Designing a minibinder against an Activator of Hsp90 ATPase-like protein

The surface covered by the binder spanned a helix, several strands and the adjoining loops of the target, an Activator of Hsp90 ATPase-like protein from Rhodobacterales. Hydrophobic side chains lay there among acidic ones, and the 65-residue minibinder met them mainly with its second and third helices.

Target sequence: MTDTKTLTFSRTLAADPDRVATALTNAAARMEWGTPDADMVVLIDGQPDPAPGVREVSTCGPRDNPYVTVHTDWIEITPSRISYAETLIAEGDAFATSLAIFTLTATGARTDLDATILVASFAGEEALAEVEGGWTHTIESLSQYVA

Starting binder: MSLEDKAIERLERAGYPMYHPARMVFRLIARKVLRKLRRRGIDPDAHEEETVRMMVEEYEKLRNR

The predicted pose of the binder on its target:
């Protein structure tokens, strides 16, 4: 049974919108802030320039065995909107996908970030809760990275 | 506590960091274990220790590949 949920996040980030957009799209930045700790890696194959219609392939997981494959399909990349589909794959099976839409609004020298994320789990509702926790951690890591 | 949660506890005690990405993959593995047992006519809830052990072992097999 496929389980779905819509997540929303709102944050005021201590960076201008250009810095936030770069943090959300730039491969080197994402490999730096996108890991949960020092034992984990995110490795982006070829580090293609993000653009609508481009698929980015990466792996993440323990440094000695990054066993999750990630497909990031970029949809919108503008000064005020970053959106993409992200599919997580392990053991040859897609187990979750997310449609993420980030709206960036300048507020002085800072950014109001609004994220809407539609999540689908193909591995049950417990996996859905884990995906939600992962997005929560991702938003907090982004906030810390750009400050 | 679910069988999956018991298995995650064992993995944590064995020293595996069970951050959200690892737990997501674990949930996938756990569902495959449950499906396998049910196809064999084995009720996982009637065989809790064996089921939890199988979940832990399958995750360890992937992790240490």
């Amino acid at each position: 049974m496929t389980d779905t949920k819509t997540l929303t996040f709102s944050r005021t980030l201590a960076a201008d919108p250009d810095r936030v957009a770069t943090a959300l799209t730039n491969a080197a930045a994402r490999m730096e802030w996108g890991t949960p700790d020092a034992d984990m890696v995110v490795l982006i194959d070829g580090q293609p320039d993000p653009a609508p219609g481009v698929r980015e392939v990466s792996t993440c997981g323990p440094r000695d065995n990054p066993y999750v494959t990630v497909h990031t399909d970029w949809i919108e990349i503008t000064p005020s909107r970053i959106s993409y589909a992200e599919t997580l794959i392990a053991e040859g099976d897609a187990f979750a996908t997310s449609l993420a839409i980030f709206t960036l609004t300048a507020t002085g020298a800072r950014t109001d970030l609004d994220a809407t994320i539609l999540v689908a789990s193909f591995a049950g509702e417990e996996a859905l809760a884990e995906v939600e926790g992962g997005w929560t951690h991702t938003i907090e890591s982004l906030s810390q990275y750009v400050a | 506590m679910s069988l999956e949660d018991k298995a995650i506890e064992r993995l944590e005690r064995a020293g595996y960091p069970m951050y959200h990405p690892a737990r997501m993959v674990f949930r996938l593995i756990a569902r495959k274990v449950l499906r396998k047992l049910r196809r064999r006519g084995i009720d996982p809830d009637a065989h809790e220790e064996e089921t939890v052990r199988m979940m832990v072992e399958e995750y360890e097999k992937l992790r240490n590949r």

Every structure here, and every gain, loss or tie in binding, was computed rather than measured. Each step was compared with the current lead, initially the starting binder.

The first step, L28I, was predicted to weaken binding. Leu28, in the binder's second helix, had rested against the target's Ala90, Phe95 and Ala123. Isoleucine is equally hydrophobic but branches nearer the backbone, which may have spoiled the fit. The variant could not be placed reliably on the target, so this remained a guess.

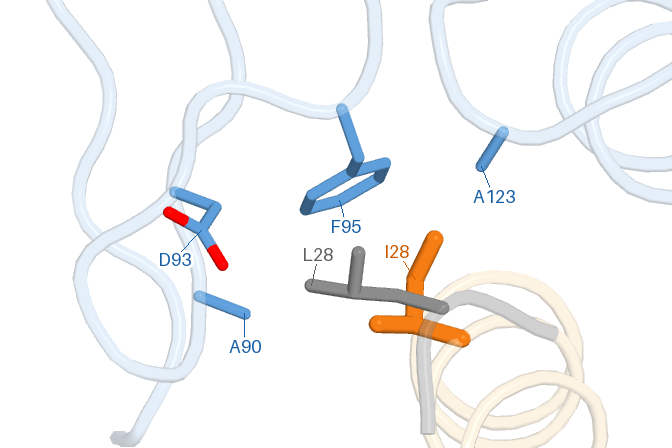
L28I beside target Ala90, Phe95 and Ala123, with the old side chain gray, the new one orange and target residues blue. Only one of the repeated predictions is pictured each time, with dashes for its possible hydrogen bonds; a bond that most other predictions lack is treated as absent in the text.

All told, L62K bound far more weakly in the prediction. Leu62, in the binder's third helix, had lain against target Tyr67 and Glu91 while its backbone hydrogen-bonded to Asn65. No dependable complex emerged with lysine, but a charged group was plausibly a poor substitute for leucine beside the tyrosine ring.

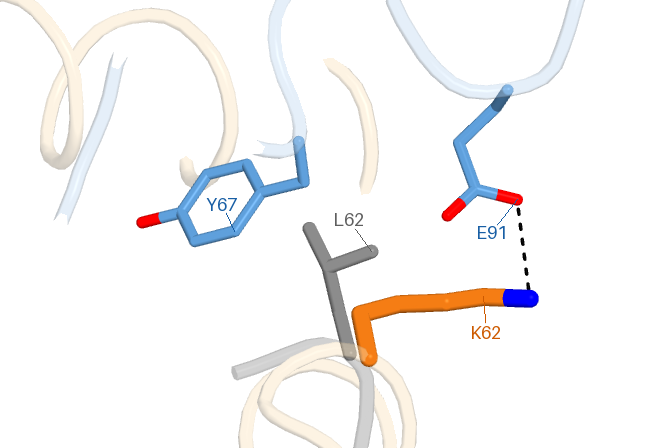
L62K with target Tyr67 and Glu91.

When R65I was introduced, modelled binding weakened. The binder's terminal Arg65 had formed a salt bridge with target Glu91, which isoleucine cannot make. That loss may have mattered in the starting design, although the variant's placement was too uncertain to tell.

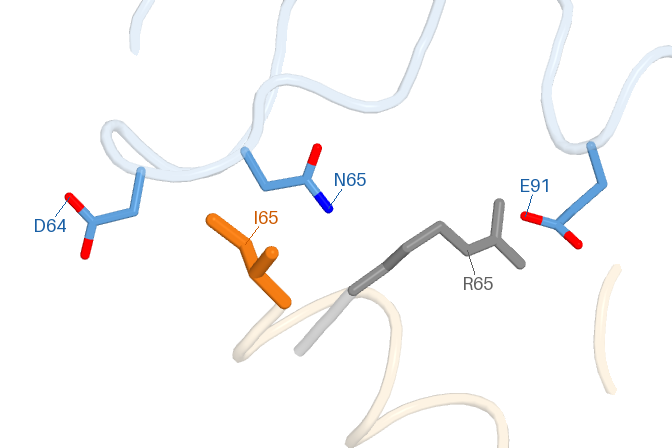
R65I near target Asp64, Asn65 and Glu91.

Compared with the current lead, the binder carrying M24A showed a predicted gain in affinity. Met24, in the second helix, had touched target Phe95, Glu130 and Val131. Alanine kept only Phe95, and binder His20 lost its hydrogen bond to the Glu130 backbone. Since fewer contacts did better, methionine had perhaps been crowding the interface. M24A was carried forward.

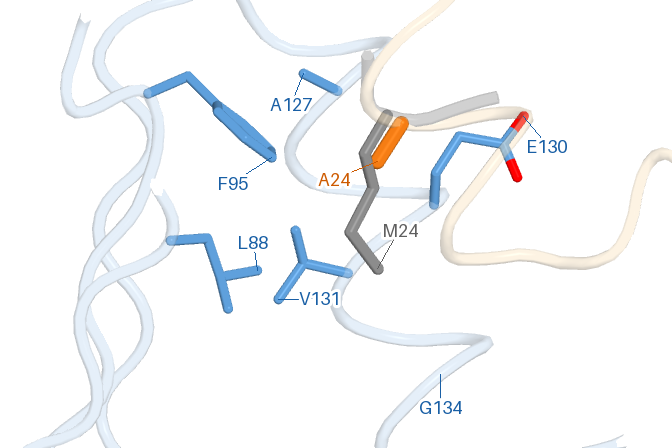
M24A with target Phe95, Glu130 and Val131.

The L28F+R31M variant was expected to bind more strongly. In the second helix, binder Phe28 retained the leucine's partners and also reached target Asp93, while Met31 touched Ala123 as arginine had. Binder Tyr19 gained a hydrogen bond to target Asp37 and binder Lys32 paired with Glu91, though binder Ala24 and Val25 drew away from Phe95 and Ala90, respectively. A broad ring and an uncharged chain could both suit this largely nonpolar patch, so neither earned sole credit. Both were kept.

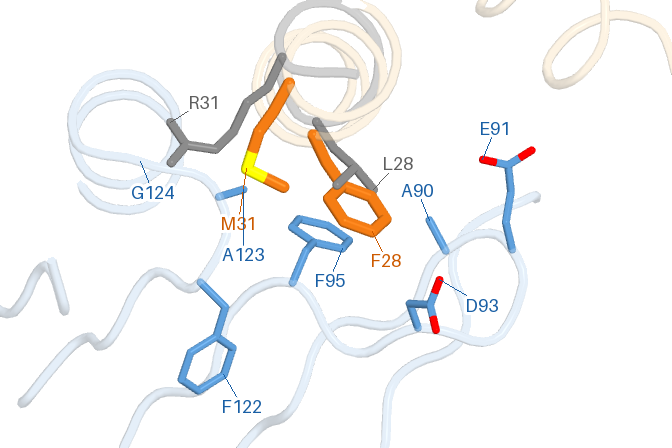
L28F+R31M with target Ala90, Asp93, Phe95 and Ala123.

Overall, K32Q was computed to bind far more weakly. Binder Lys32, in the second helix, had made a salt bridge with target Glu91, whereas the neutral, shorter glutamine found no lasting partner. A positive charge seemed important beside the target's acidic Glu91 and Asp93.

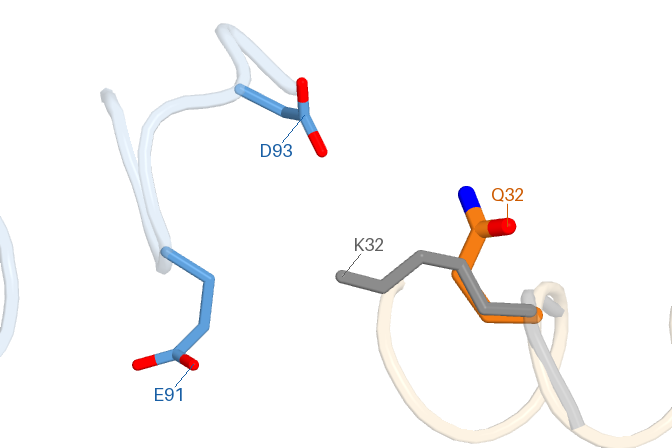
K32Q near target Glu91 and Asp93.

With H20W in place, predicted binding improved. His20, early in the binder's second helix, had hydrogen-bonded to target Glu130 and lain over Gly133 and Gly134. Tryptophan gave up that bond and reached Leu88 and Val131 while still covering Gly134. Binder Tyr19, Pro21 and Ala24 also picked up contacts with target Met40, Cys60 and Phe95, respectively. Glycine leaves room for a large ring, and burying hydrophobic surface probably outweighed the lost bond. This became the current lead.

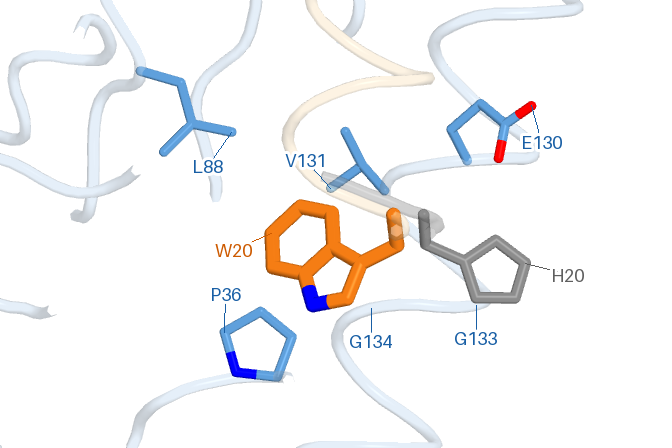
H20W with target Leu88, Glu130, Val131 and Gly134.

Relative to that lead, R63M showed a large loss of predicted affinity. Arg63, in the binder's third helix, had touched target Pro62 and Tyr67, formed a salt bridge with Asp64 and made a backbone hydrogen bond to Asn65. Methionine retained only Tyr67, while binder Pro21 slipped off Cys60 and binder Tyr59 stopped resting against Tyr67. The disturbance thus appeared to extend well beyond the missing charge.

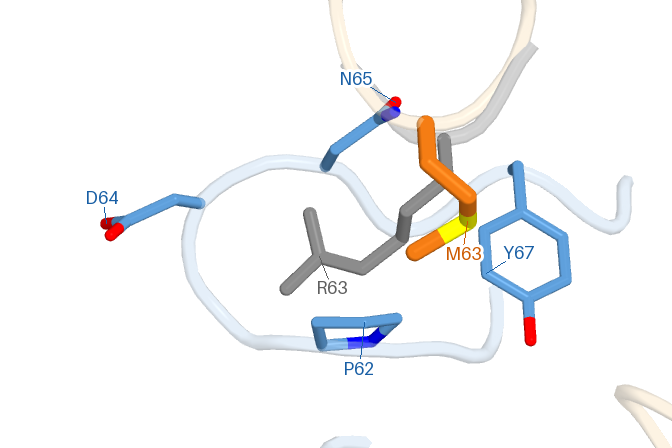
R63M with target Pro62, Asp64, Asn65 and Tyr67.

The Y19F variant was predicted to bind on par with the current lead. In the loop before the binder's second helix, phenylalanine stayed against target Asp37 and Met40 but lost the tyrosine's hydrogen bond to Asp37 and its contact with Pro36. The hydroxyl apparently added little, and the lead was unchanged.

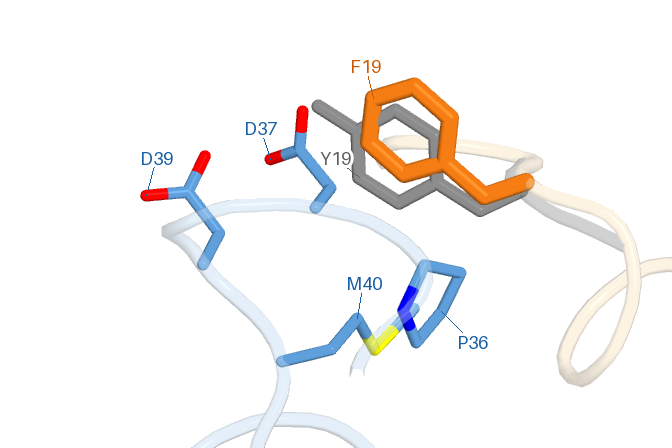
Y19F with target Pro36, Asp37 and Met40.

On balance, Y59F bound no differently in the model. Binder Tyr59, in the third helix, had both touched and hydrogen-bonded to target Tyr67, and phenylalanine preserved only the packing. A hydrogen bond can be worth little when water offers an equivalent one. Tyrosine stayed.

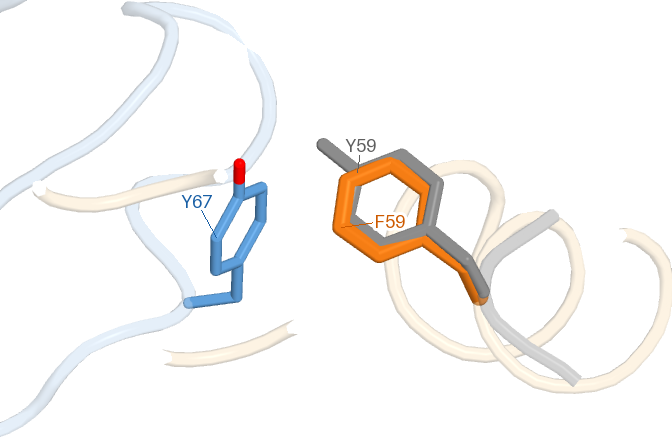
Y59F with target Tyr67.

Introducing P21L strengthened computed binding. Pro21, in the binder's second helix, had met target Pro36 and Cys60, and leucine extended to Met40 and Val68 as well. Binder Trp20 gained contact with Pro36, while Ala24 eased away from Phe95. The longer side chain probably filled a hydrophobic recess that proline had only partly occupied. P21L joined the lead.

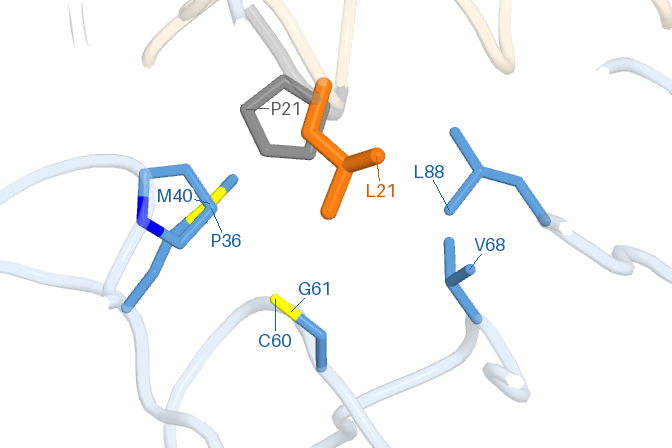
P21L with target Pro36, Met40, Cys60 and Val68.

Against the current lead, L62F+R63M showed a loss of predicted affinity. Binder Phe62 added target Ala90 to its neighbours but lost the backbone bond to Asn65. Met63 kept its own bond to Asn65 and its Tyr67 contact, losing Pro62 and Asp64. Binder Tyr59 left Tyr67, and binder Tyr19 switched its hydrogen bond from Asp37 to Tyr67. Methionine had already fared badly alone, which made it a suspect, but the phenylalanine's share was unknown.

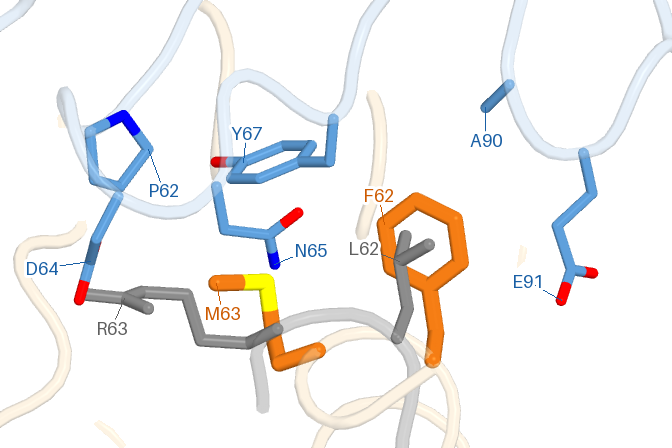
L62F+R63M with target Asp64, Asn65, Tyr67 and Ala90.

The L21G+R27N variant was expected to bind far more weakly. Binder Gly21 held none of the leucine's hydrophobic contacts. Asn27, further along the second helix, still touched target Glu126 and Ala127 but lacked the arginine's salt bridges to Glu126 and Glu130. Binder Tyr19 also lost its bond to Asp37, though Lys32 gained a bridge to Asp93. Emptying the recess with a residue that destabilizes helices was a plausible cause, but the mutations were not separated.

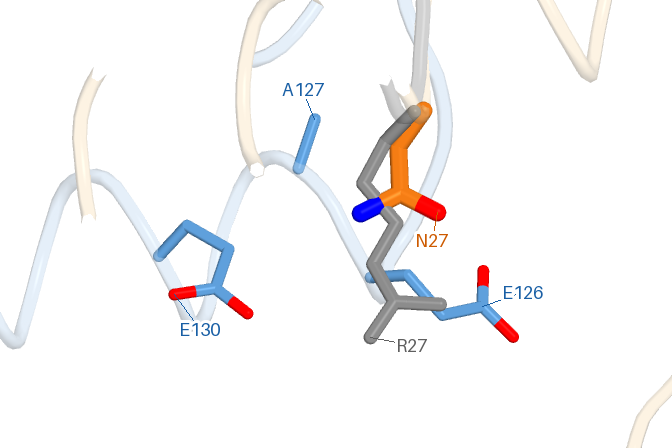
R27N with target Glu126, Ala127 and Glu130.

Taken as a whole, V25L left modelled binding about the same. Binder Val25, in the second helix, had touched target Tyr67, Ala90 and Phe95. Leucine kept the aromatic partners and lost Ala90, while binder Arg65 regained a salt bridge with Glu91. Either aliphatic side chain seemed adequate, and valine was retained.

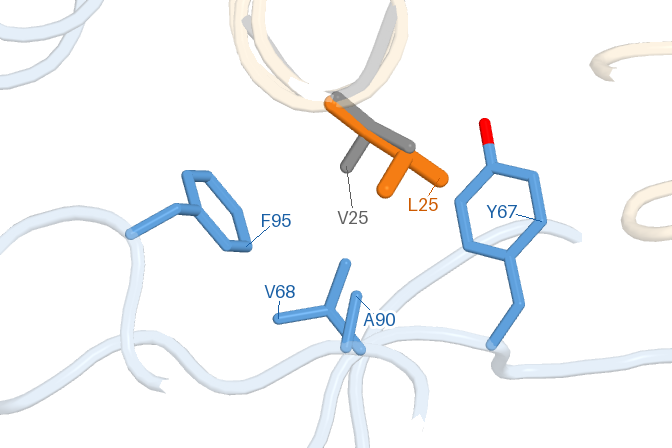
V25L with target Tyr67, Ala90 and Phe95.

When R65H was made, predicted binding held steady. In the current lead, binder Arg65 no longer bridged to target Glu91 and only grazed Asn65 and Tyr67. Histidine merely brushed Asn65, so there was apparently little to lose. The mutation was not adopted.

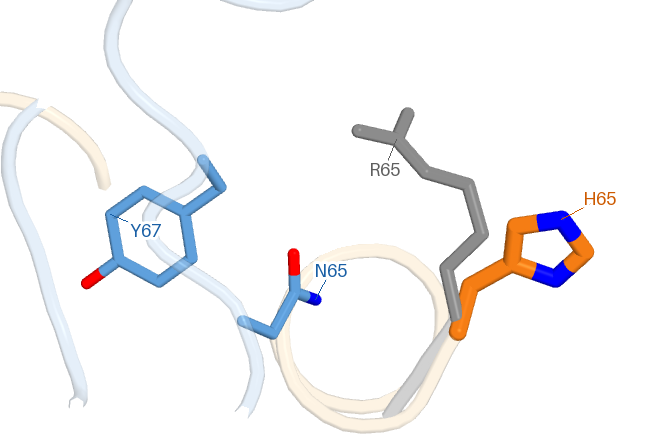
R65H near target Asn65 and Tyr67.

Next to the current lead, R27H showed essentially no change in computed affinity. Binder His27 kept the contacts with target Glu126 and Ala127 without either salt bridge. Those bridges therefore looked dispensable, which pointed toward the glycine in L21G+R27N, although asparagine need not behave like histidine. Arginine remained.

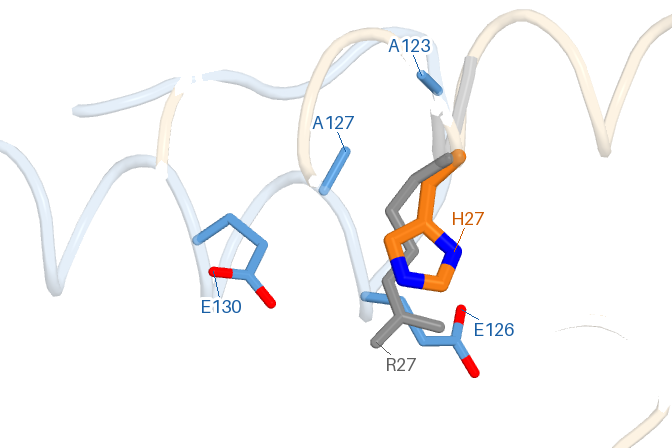
R27H with target Glu126, Ala127 and Glu130.

The R65K variant was predicted to match the current lead and was set aside. Like histidine, binder Lys65 only skimmed target Asn65. Restoring a full positive charge brought no evident benefit at this loosely engaged terminus.

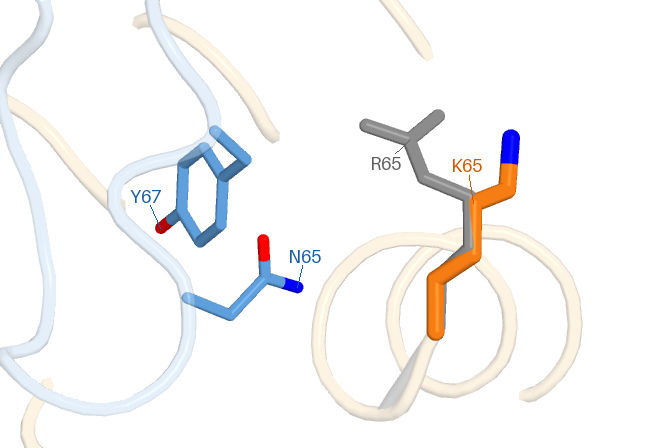
R65K near target Asn65 and Tyr67.

Altogether, A24H bound more weakly in the model. Binder Ala24 had scarcely reached the target, whereas histidine pressed against Phe95, Glu130 and Val131, as methionine once had. Binder Trp20 lost Leu88 and Val131, and Phe28 lost Ala90, although Lys32 gained a bridge to Asp93. Bulk here seemed to lever the neighbouring rings away from the target.

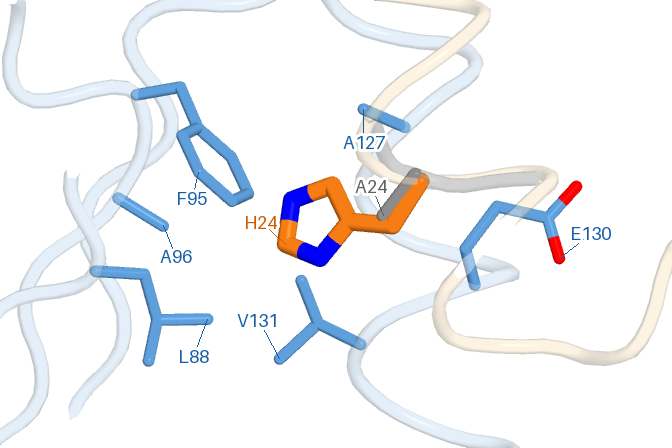
A24H with target Leu88, Phe95, Glu130 and Val131.

With R63V introduced, predicted binding stayed about the same, and the lead stood. Binder Val63 kept the backbone bond to target Asn65 and the Tyr67 contact, but lost Pro62 and the Asp64 salt bridge. Binder Tyr59 stopped leaning on Tyr67, while Tyr19 moved its hydrogen bond there and Pro17 reached Met40. The arginine's charge was evidently not essential in this lead. Much the same shifts had accompanied L62F+R63M, so the contacts did not fully explain why valine fared better than methionine.

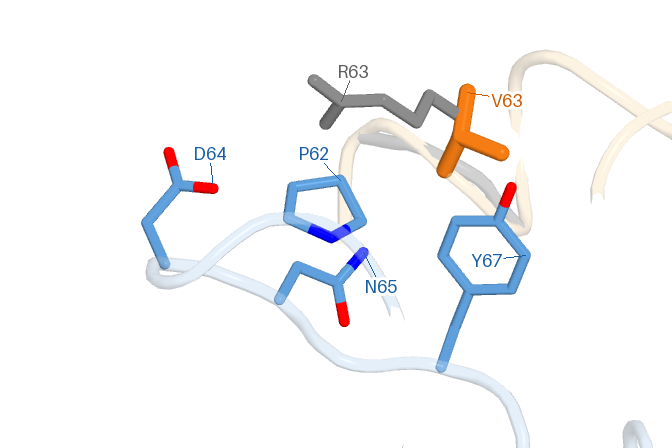
R63V with target Pro62, Asp64, Asn65 and Tyr67.

The best design overall carried H20W+P21L+M24A+L28F+R31M. It was predicted to bind far better than the starting binder, and its interface was modelled with confidence.

Final binder: MSLEDKAIERLERAGYPMYWLARAVFRFIAMKVLRKLRRRGIDPDAHEEETVRMMVEEYEKLRNR

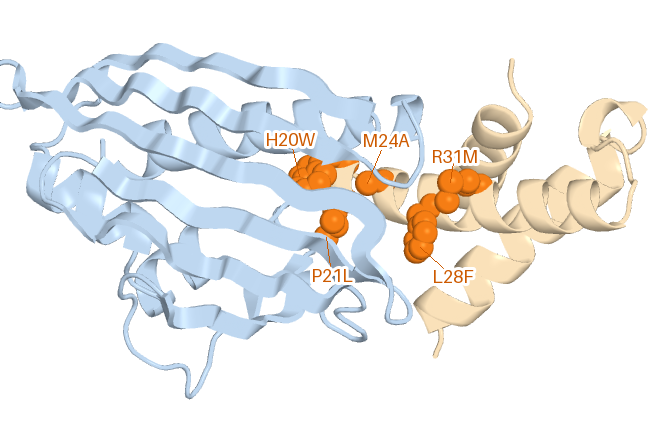
The final complex, with the target pale blue, the binder pale orange and side chains that differ from the start as orange spheres.

For this target, the predictions favored a well-fitted hydrophobic face on the binder's second helix. They favored a large aromatic at binder position 20, over target Leu88, Val131 and Gly134, and leucine at 21, among Pro36, Met40, Cys60 and Val68. Position 24 did best small, and 25 accepted valine or leucine against Tyr67 and Phe95. Phe28 and Met31, supported only as a pair, covered the patch around Phe95 and Ala123.

Around that face, the predictions favored a positive charge at binder position 32, near target Glu91, and leucine at 62, beside Tyr67. The hydroxyls of binder Tyr19 and Tyr59 and the charges at 27, 63 and 65 appeared individually optional in the later leads. The choices to avoid were bulk at 24, isoleucine at 28, glutamine at 32, lysine at 62, methionine at 63 and probably glycine at 21, along with isoleucine at 65, at least in the starting design.